# Redesigning an antibody against a Xanthomonas peptidoglycan-binding protein

The target was a peptidoglycan-binding domain-containing protein from Xanthomonas sp. MUS 060.

Target sequence: MTAHPLEPGDRSVAVQSLQQHLQAIGATDHDGKAIRDDKHYGPRTQQAVENFQRWAGREPTGIADPGTLEALQTHAQFAARQKTQDLATDRPPFGRPS

Starting antibody Fv, numbered sequentially along each chain: VH: EVKLEESGGGLVQAGGSMKLSCVASGFTFSYYFMNWVRQSPEKGLEWVAEIRSKLLDYATHYAESVKGRFSISRDDSRSTVYLQMNNLRAEDTGIYYCTRDPYYYNDGREYWGQGTSVTVSS VL: DIVLTQSPASLAVSPGQRATISCRPSESLSKSGRLGFNWFQQKPGQPPKLLIYAASKLESGVPARFTGSGSGTDFSLNIHPMEEDDIAMYFCQQKNYNSWTFGGGTKLEIK

The predicted pose of the binder on its target:
């Protein structure tokens, strides 16, 4: 999985994994809407990758290159831990639009 | 409970230096971007500097008005962010807040400290 | 950098009426730029408090009488009905990946 980027138009389980990482950090398209994990690297997935890259200070290509994939996976792990911590407090993590 | 406590402000002469600290608690400090924002009656709110998380190699960004004079840093082991201010000017006078930037999709929650006052006299 | 021009500088509104605060970026914000557009409330002696994020999304615990809207170069915050608890300074903000910009603020008072 380290040799090739994921690109718009791709359809695969690897795209689904990318989409699940994007969901875990709450990444959205340019309209602020959540994406699905439908295994299809469509326009909404592309926009979510762009938004993550921009936030992370990376070139916002919309292409999930190996560096983007690694960063996204790591941030998804941290986001999952933070959401678990938020559920254990008074502040609900759900209700955030995306 | 998220808590941010700024310290180190006070009176300083123009051309002088000062170092602010902000101690954080109640969250995993190393995951978050930290910022300094200042406020004065004349200029309102002004963003000053950002330092990103360890994951983003502690990258820093500065407002143009402070580049070359101010330096933001952090010590994750002490859950503390710092602002070193050099060659201070009268227009740097204000209340300095440290803020926790939301972790990308953490419900948009920003936390701000109570602020520390900086007065630069001529 | 983007400059946010906020108007009016001061506004007095009768209880129960509508308060409208405008914020105009110096450049048209893209849809993704709009995601970084926020509104803050600041009461005397307190730090700013987030009200609205992504131009129109209500922060947790903020009353539904606060409404954010707009796109491009024209953003607004509406408060309806106006209540005494809403007396404060209000600021718009735009976050980019490497810089933040605030509007000049609007002082909201009861008429």
């Amino acid at each position: 999985m380290t040799a090739h980027p994921l690109e718009p138009g791709d359809r695969s389980v690897a795209v689904q994994s990318l989409q699940q990482h994007l969901q875990a950090i709450g990444a959205t398209d340019h309209d602020g809407k959540a994406i699905r994990d439908d295994k299809h690297y469509g326009p909404r997935t592309q926009q979510a990758v762009e938004n993550f890259q921009r936030w992370a200070g990376r070139e916002p290509t919309g292409i999930a290159d190996p560096g983007t994939l690694e960063a996204l996976q790591t941030h998804a792990q941290f986001a999952a831990r933070q959401k678990t911590q938020d559920l254990a407090t008074d502040r609900p993590p759900f209700g955030r639009p995306s | 409970e998220v808590k941010l406590e700024e310290s180190g402000g006070g009176l300083v002469q123009a051309g002088g230096s000062m170092k602010l600290s902000c101690v954080a608690s109640g969250f995993t400090f190393s995951y978050y971007f930290m910022n300094w924002v200042r406020q004065s009656p004349e200029k309102g709110l002004e963003w000053v500097a950002e330092i990103r998380s360890k994951l983003l190699d502690y990258a820093t960004h500065y407002a143009e008005s402070v580049k070359g004079r101010f330096s933001i840093s952090r010590d994750d082991s002490r859950s503390t962010v710092y602002l070193q201010m050099n060659n201070l000017r009268a227009e740097d006078t204000g209340i300095y807040y440290c803020t926790r930037d939301p972790y990308y999709y953490n419900d948009g929650r920003e936390y701000w400290g109570q602020g520390t006052s900086v007065t630069v006299s001529s | 950098d983007i400059v946010l021009t906020q108007s009016p500088a001061s506004l007095a509104v009768s209880p129960g009426q509508r308060a409208t605060i405008s914020c105009r970026p110096s450049e048209s914000l893209s849809k993704s730029g709009r995601l970084g557009f926020n509104w803050f409330q600041q009461k005397p002696g307190q730090p700013p408090k987030l009200l609205i994020y992504a131009a129109s999304k209500l922060e947790s615990g903020v009353p539904a009488r606060f409404t954010g809207s707009g796109s491009g170069t024209d953003f607004s915050l509406n408060i309806h009905p106006m209540e005494e608890d809403d007396i404060a300074m209000y600021f718009c903000q735009q976050k980019n990946y490497n810089s933040w910009t605030f509007g000049g603020g609007t002082k909201l008072e009861i008429k």

All structures and effects described here came from a prediction model, not from measurement, and may not reflect real binding.

## Design 1

The starting antibody served as the first reference. Light-chain asparagine 98, in CDR-L3 and without steady target contact, was changed to tyrosine.

Predicted binding was about the same, so the reference stayed. The pose shifted, but the tyrosine found no lasting partner either.

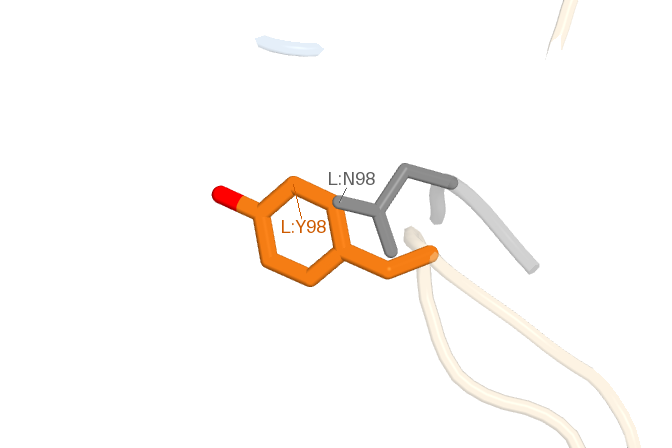
Light-chain asparagine 98 to tyrosine, with no target residue near enough to draw; close-ups show old side chains in gray, new ones in orange and target residues in blue. The close-ups each come from a single predicted structure, whose polar contacts are dashed; the text goes by what most predictions agree on, which may be fewer bonds.

## Design 2

The changes were heavy-chain tyrosine 31 to isoleucine and arginine 52 to valine, with light-chain leucine 35 to histidine and lysine 57 to isoleucine. Tyr31 had packed against target Phe78, Arg52 had grazed target Trp55 to Gly57, and Leu35 had brushed the target loop around His30. Lys57 had no steady contact.

The calculation disfavored this set. It gave no reliable pose, so no individual change could be blamed.

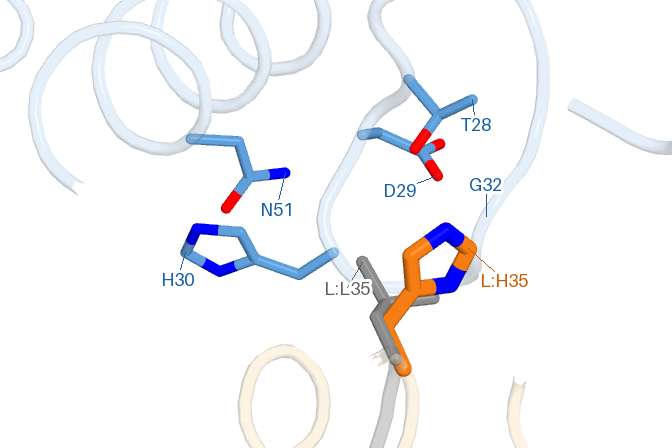
Light-chain leucine 35 to histidine, laid onto the reference pose near target Thr28, Asp29, His30, Gly32 and Asn51.

## Design 3

Heavy-chain tyrosine 103 went to aspartate, tyrosine 104 to asparagine and asparagine 106 to tyrosine, while light-chain tyrosine 53 went to phenylalanine. Tyr103 had packed and hydrogen-bonded with target His75, and Tyr104 had rested on target Ile25, Ala27 and Trp55. Tyr53 had leaned on target Arg96, which Asn106 only grazed.

These changes were predicted to weaken binding, and the antibody could not be placed confidently. Small polar residues at 103 and 104 plausibly left nonpolar target surface uncovered.

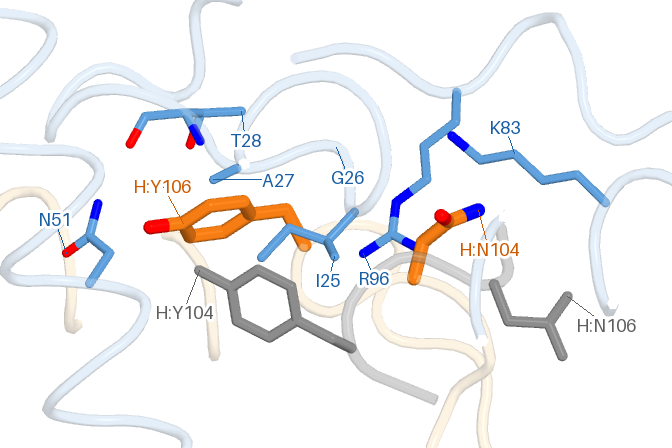
Heavy-chain tyrosine 104 to asparagine and asparagine 106 to tyrosine, laid onto the reference pose near target Ile25, Ala27, Asn51 and Arg96.

## Design 4

The heavy chain received serine 53 to asparagine, leucine 56 to phenylalanine, aspartate 101 to leucine and tyrosine 103 to leucine. Leu56 had touched target Ala56 and Tyr103 had engaged target His75, while the other two had no steady partner.

The calculation strongly favored this design, which became the reference. In a shifted pose, Phe56 covered target Trp55 as well as Ala56. Leu103 packed against target His75 and Ala79 and made a backbone hydrogen bond to His75. Asn53 grazed target Phe78, and Leu101 stayed out of contact.

Elsewhere, heavy-chain Thr28 gained a backbone hydrogen bond to target Gln82 and a hydrogen bond to Gln85, and heavy-chain Arg52 bonded to the backbone of target Ala56. Better nonpolar fit may have seated the antibody more closely, though the credit belonged to the whole set.

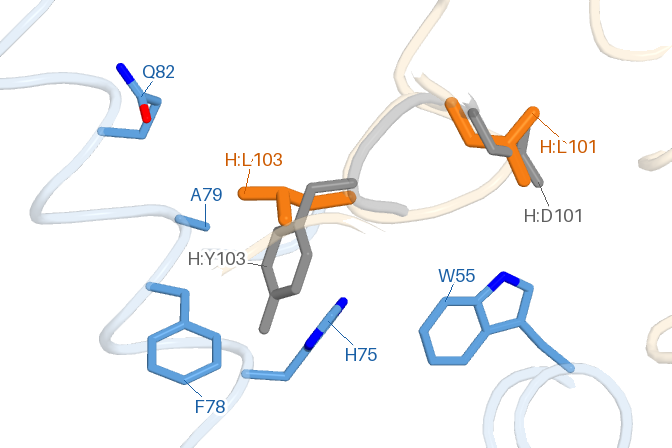
Heavy-chain tyrosine 103 to leucine and aspartate 101 to leucine, with target Trp55, His75, Phe78, Ala79 and Gln82.

## Design 5

Heavy-chain tyrosine 31, in CDR-H1, was changed to glutamate. Its ring had lain against target Phe78, Arg81 and Gln82.

Binding was predicted to weaken sharply, and the tyrosine stayed. Glu31 formed a salt bridge with Arg81 and still touched Phe78, but no longer packed against Gln82. Heavy-chain Thr28 lost its backbone bond to Gln82, and heavy-chain Tyr32 traded packing on that residue for a hydrogen bond. An exposed salt bridge competes with water, and this one probably could not repay the loss of a broad aromatic surface.

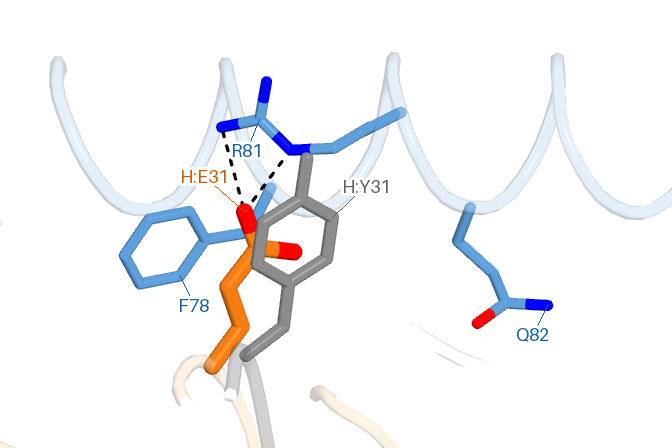
Heavy-chain tyrosine 31 to glutamate, with target Phe78, Arg81 and Gln82.

## Design 6

Light-chain leucine 35, in CDR-L1, became glycine. It had only skimmed target Thr28, Asp29, Gly32 and Asn51.

The change was disfavored by the calculation and was dropped. Glycine kept no steady contact. Those faint touches may have mattered, or glycine may have made the antibody loop too flexible.

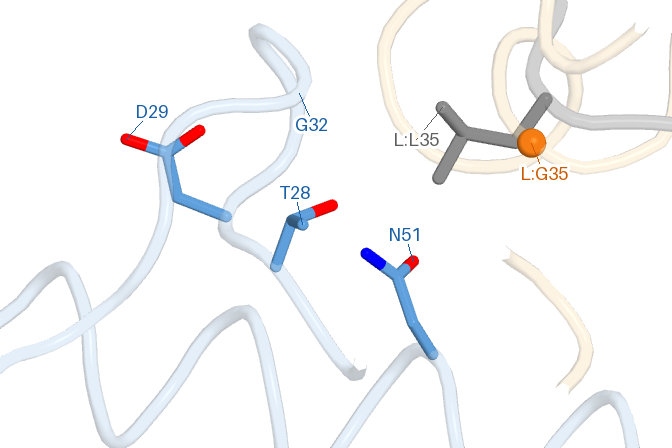
Light-chain leucine 35 to glycine, with target Thr28, Asp29, Gly32 and Asn51.

## Design 7

Heavy-chain tyrosine 32 to glutamine, leucine 55 to glutamine and tyrosine 105 to leucine were combined with light-chain serine 32 to tyrosine. On the target, Tyr32 had packed against Gln82, Leu55 against Ala71, Thr74 and His75, and Tyr105 against Asn51 and Trp55. Ser32 had touched target His30 and hydrogen-bonded to Arg54.

The model predicted much weaker binding, with a shifted pose. Heavy-chain Gln32 bonded to target Gln82, and Gln55 bonded to the backbone of target Ala71 while packing only on Thr74. Leu105 met target Ile25, Ala27 and Trp55, and light-chain Tyr32 met target Asn51 and Arg54. Heavy-chain Thr28 moved its backbone bond from target Gln82 to Gln85. The new polar contacts apparently did not make up for the disturbed packing.

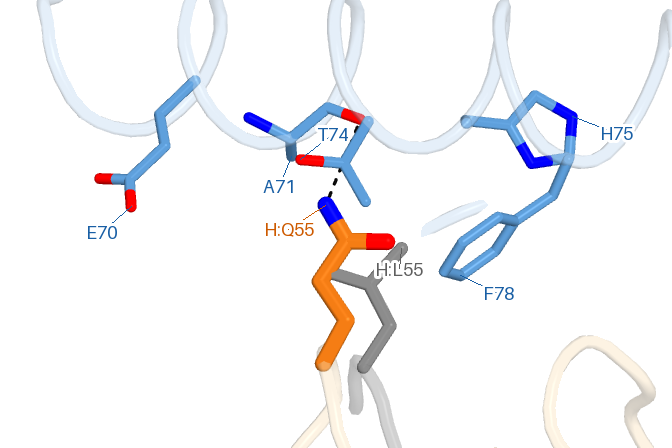
Heavy-chain leucine 55 to glutamine, with target Glu70, Ala71, Thr74, His75 and Phe78.

## Design 8

Heavy-chain phenylalanine 33, which had packed against target Trp55, was changed to tyrosine.

The calculation strongly disfavored it and found no dependable pose. Since only a hydroxyl was added, the site probably lacked either room or a hydrogen-bond partner for it.

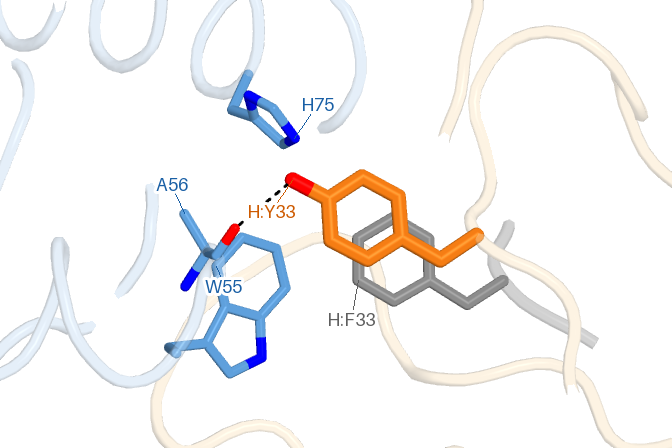
Heavy-chain phenylalanine 33 to tyrosine, with target Trp55, Ala56 and His75.

## Design 9

Heavy-chain tyrosine 105, in CDR-H3, was changed to proline. It had rested on target Asn51 and Trp55.

This was predicted to strengthen binding, and the design became the reference. Proline kept the Trp55 contact and gave up Asn51, so added contact did not explain the gain. Its ring restricts the backbone and may have held the loop in a suitable shape.

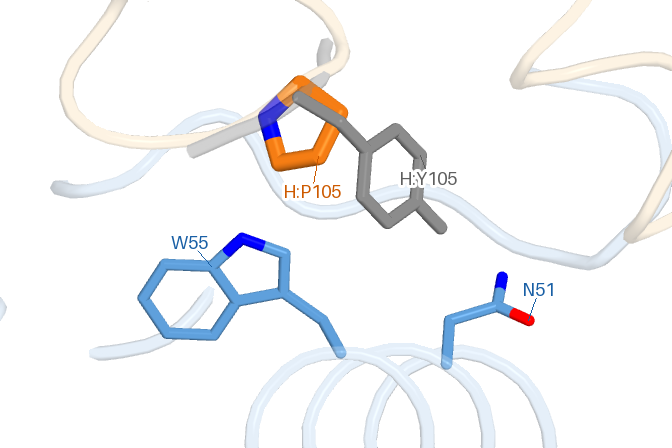
Heavy-chain tyrosine 105 to proline, with target Asn51 and Trp55.

## Design 10

Heavy-chain phenylalanine 27 went to glutamine, tyrosine 104 to glycine and asparagine 106 to leucine, and light-chain lysine 31 went to tyrosine. Tyr104 had packed against target Ile25, Ala27, Phe52 and Trp55 and bonded to the backbone of Asn51 and Phe52. Lys31 had touched target His30 and formed a salt bridge with Asp31. Phe27 had grazed target Gln82 and Gln85, and Asn106 had grazed target Gly26 and Thr28.

Predicted binding fell steeply, and no trustworthy pose emerged. Removing the well-embedded Tyr104 was a likely cause, though losing the salt bridge could also have contributed.

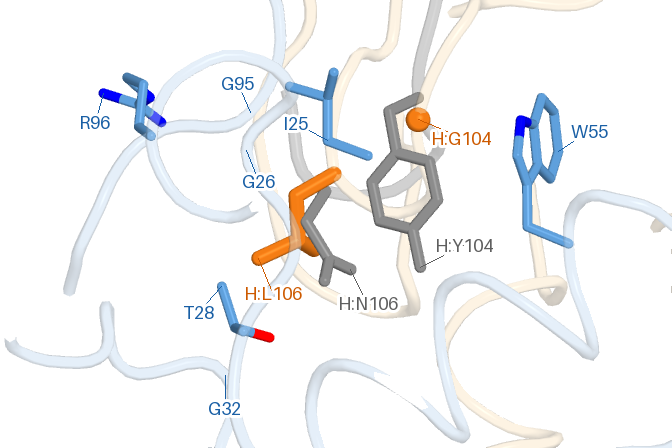
Heavy-chain tyrosine 104 to glycine and asparagine 106 to leucine, laid onto the reference pose near target Ile25, Gly26, Thr28 and Trp55.

## Design 11

Light-chain leucine 29, which had no steady target contact, was changed to isoleucine.

The calculation was essentially indifferent, and leucine was kept. Isoleucine, similar in size and chemistry, also stayed clear of the target.

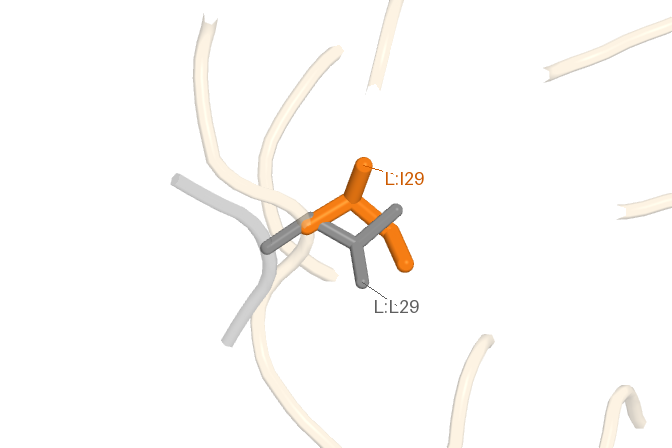
Light-chain leucine 29 to isoleucine, with no target residue near enough to draw.

## Design 12

Heavy-chain aspartate 107 to glutamine and glutamate 110 to tryptophan were joined by light-chain lysine 95 to aspartate and asparagine 98 to tyrosine. None of the old residues had held a steady target contact.

Favored by the calculation, this design became the reference. Gln107 hydrogen-bonded to the backbone of target Ile25, and Tyr98 grazed target Arg54 and Gly57, while Trp110 and Asp95 had no steady partner. Light-chain Leu35 gained packing on target Gly32. Heavy-chain Arg52 lost its bond to target Ala56, and light-chain Tyr97 its contact with target Gly57.

Glutamine's longer reach and its ability to donate a hydrogen bond may have helped, but it was never tested alone. Tyr98 by itself had been neutral in the starting antibody.

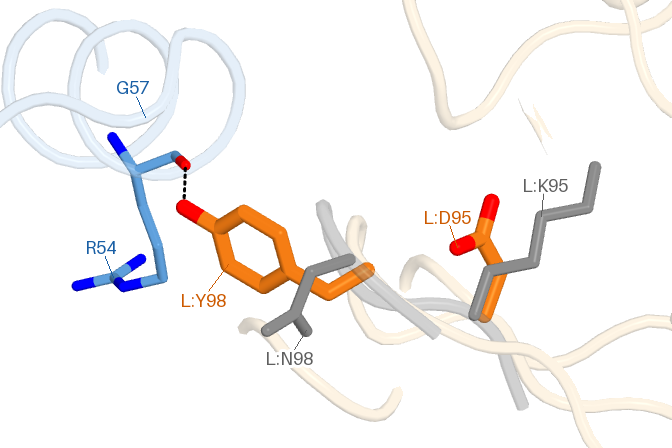
Light-chain asparagine 98 to tyrosine and lysine 95 to aspartate, with target Arg54 and Gly57.

## Design 13

The changes were heavy-chain tyrosine 31 to aspartate, phenylalanine 56 to leucine and leucine 103 to tyrosine, with light-chain tyrosine 98 to lysine. On the target, Tyr31 had covered Phe78, Arg81 and Gln82, Phe56 had covered Trp55 and Ala56, and Leu103 had engaged His75 and Ala79. Tyr98 had skimmed target Arg54 and Gly57.

Together they were predicted to weaken binding greatly. The pose shifted, Asp31 formed a salt bridge with target Arg81, Leu56 moved onto target His75, and Lys98 lost touch. Tyr103 spread across target Trp55, His75, Phe78, Ala79 and Gln82, but heavy-chain Thr28 lost its backbone bond to Gln82. As in design 5, an acid at 31 may have been a poor substitute for the ring.

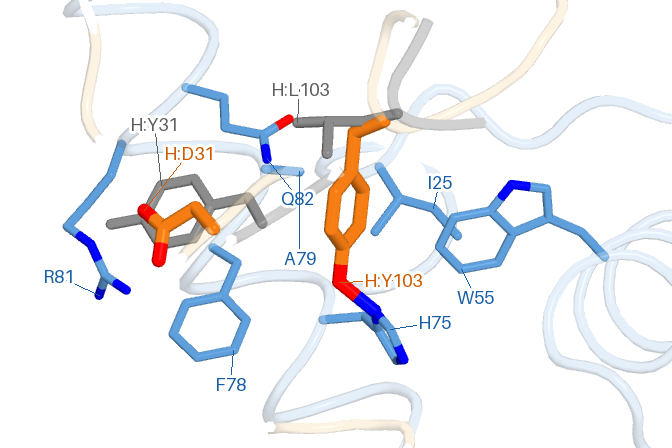
Heavy-chain leucine 103 to tyrosine and tyrosine 31 to aspartate, with target Trp55, His75, Phe78, Ala79, Arg81 and Gln82.

## Design 14

Light-chain tyrosine 97, which had packed against target Arg54 and Trp55, became phenylalanine.

Predicted binding was roughly unchanged, and the reference stood. Phenylalanine kept both contacts, suggesting that the hydroxyl was dispensable. Light-chain Ser32 and Leu35 slipped off target His30, and Leu35 exchanged target Gly32 for Asn51, at no evident net cost.

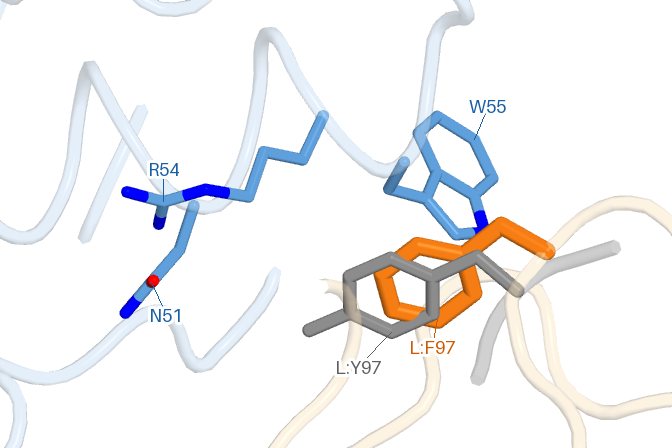
Light-chain tyrosine 97 to phenylalanine, with target Asn51, Arg54 and Trp55.

## Design 15

In the heavy chain, phenylalanine 56 went to asparagine, leucine 103 to tyrosine, glutamine 107 to serine and tryptophan 110 to phenylalanine. Phe56 had covered target Trp55 and Ala56, Leu103 had engaged target His75 and Ala79, and Gln107 had bonded to target Ile25. Trp110 had no steady contact.

The calculation disfavored the combination by a wide margin. Asn56 only brushed the target, and Ser107 lost contact. Tyr103 again packed broadly and bonded to target His75, while heavy-chain Thr28 again lost its backbone bond to target Gln82. The shorter side chains at 56 and 107 probably contributed to the decline.

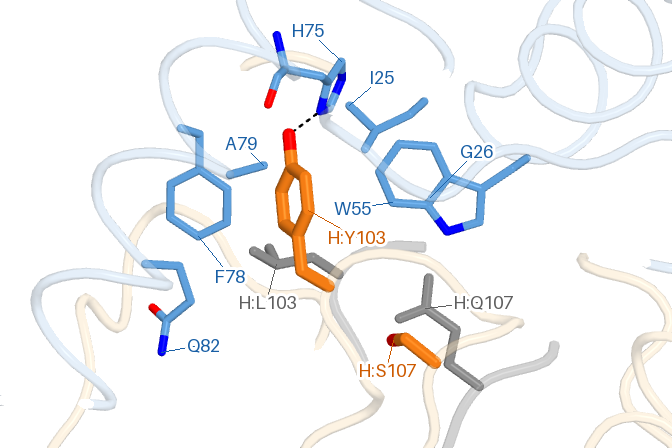
Heavy-chain leucine 103 to tyrosine and glutamine 107 to serine, with target Ile25, Trp55, His75, Phe78 and Ala79.

## Design 16

Heavy-chain leucine 103 to tyrosine, arginine 109 to asparagine and tryptophan 110 to leucine accompanied light-chain tyrosine 98 to histidine. Leu103 had engaged target His75 and Ala79, and Tyr98 had skimmed target Arg54 and Gly57. The other two had no steady partner.

A large loss of binding was predicted. Of the new residues, only Tyr103 held the target, packing against Trp55, Phe78 and Ala79 and bonding to His75. Heavy-chain Thr28 lost its bonds to target Gln82 and Gln85. Every return to Tyr103 had coincided with losing that Gln82 bond, so the larger ring may have displaced CDR-H1, although other changes were always present.

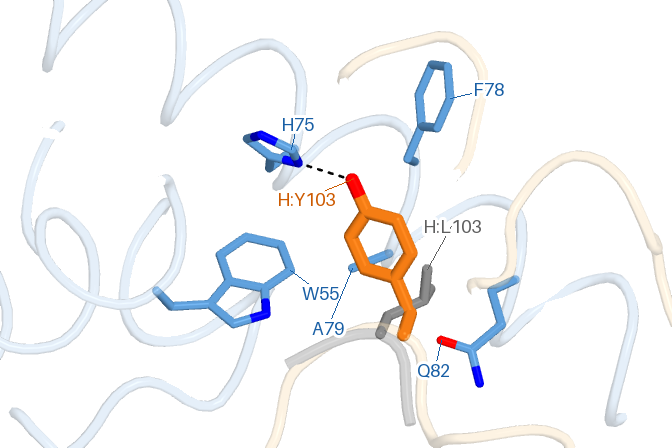
Heavy-chain leucine 103 to tyrosine, with target Trp55, His75, Phe78, Ala79 and Gln82.

## What the predictions favor

Design 12 was the best overall, with a confidently modelled interface and much stronger predicted binding than the start. It carried the changes from designs 4, 9 and 12.

Final sequence: VH: EVKLEESGGGLVQAGGSMKLSCVASGFTFSYYFMNWVRQSPEKGLEWVAEIRNKLFDYATHYAESVKGRFSISRDDSRSTVYLQMNNLRAEDTGIYYCTRLPLYPNQGRWYWGQGTSVTVSS VL: DIVLTQSPASLAVSPGQRATISCRPSESLSKSGRLGFNWFQQKPGQPPKLLIYAASKLESGVPARFTGSGSGTDFSLNIHPMEEDDIAMYFCQQDNYYSWTFGGGTKLEIK

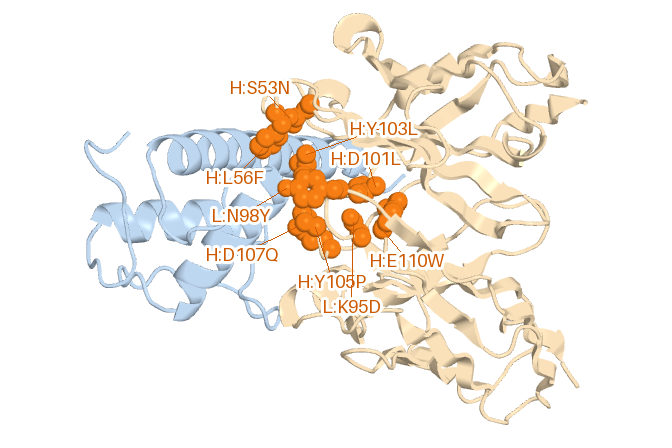
The final complex, with the target in pale blue, the antibody in pale orange and side chains that differ from the start as orange spheres.

The predictions favored surrounding target Trp55 with rings: heavy-chain Phe33, Phe56, Tyr104 and Pro105, and either tyrosine or phenylalanine at light-chain 97. Single changes supported phenylalanine at 33 and proline at 105, while the evidence for 56 and 104 came from combinations.

Along the target helix from Thr74 to Gln85, the favored arrangement had leucines at heavy-chain 55 and 103, tyrosines at 31 and 32, and hydrogen bonds from Thr28. Every strongly disfavored design with a usable pose had lost the Thr28 backbone bond to target Gln82. At the edge, heavy-chain Gln107 bonded to target Ile25, light-chain Lys31 paired with target Asp31, and light-chain Leu35 rested on the target loop at His30 and Gly32.

The calculations argued against a hydroxyl at heavy-chain 33, an acid at heavy-chain 31 and glycine at light-chain 35. Less directly, they disfavored tyrosine at heavy-chain 103 and small or polar replacements at heavy-chain 55, 56 and 104. Extra salt bridges and hydrogen bonds did not rescue predicted binding when this packing was disturbed.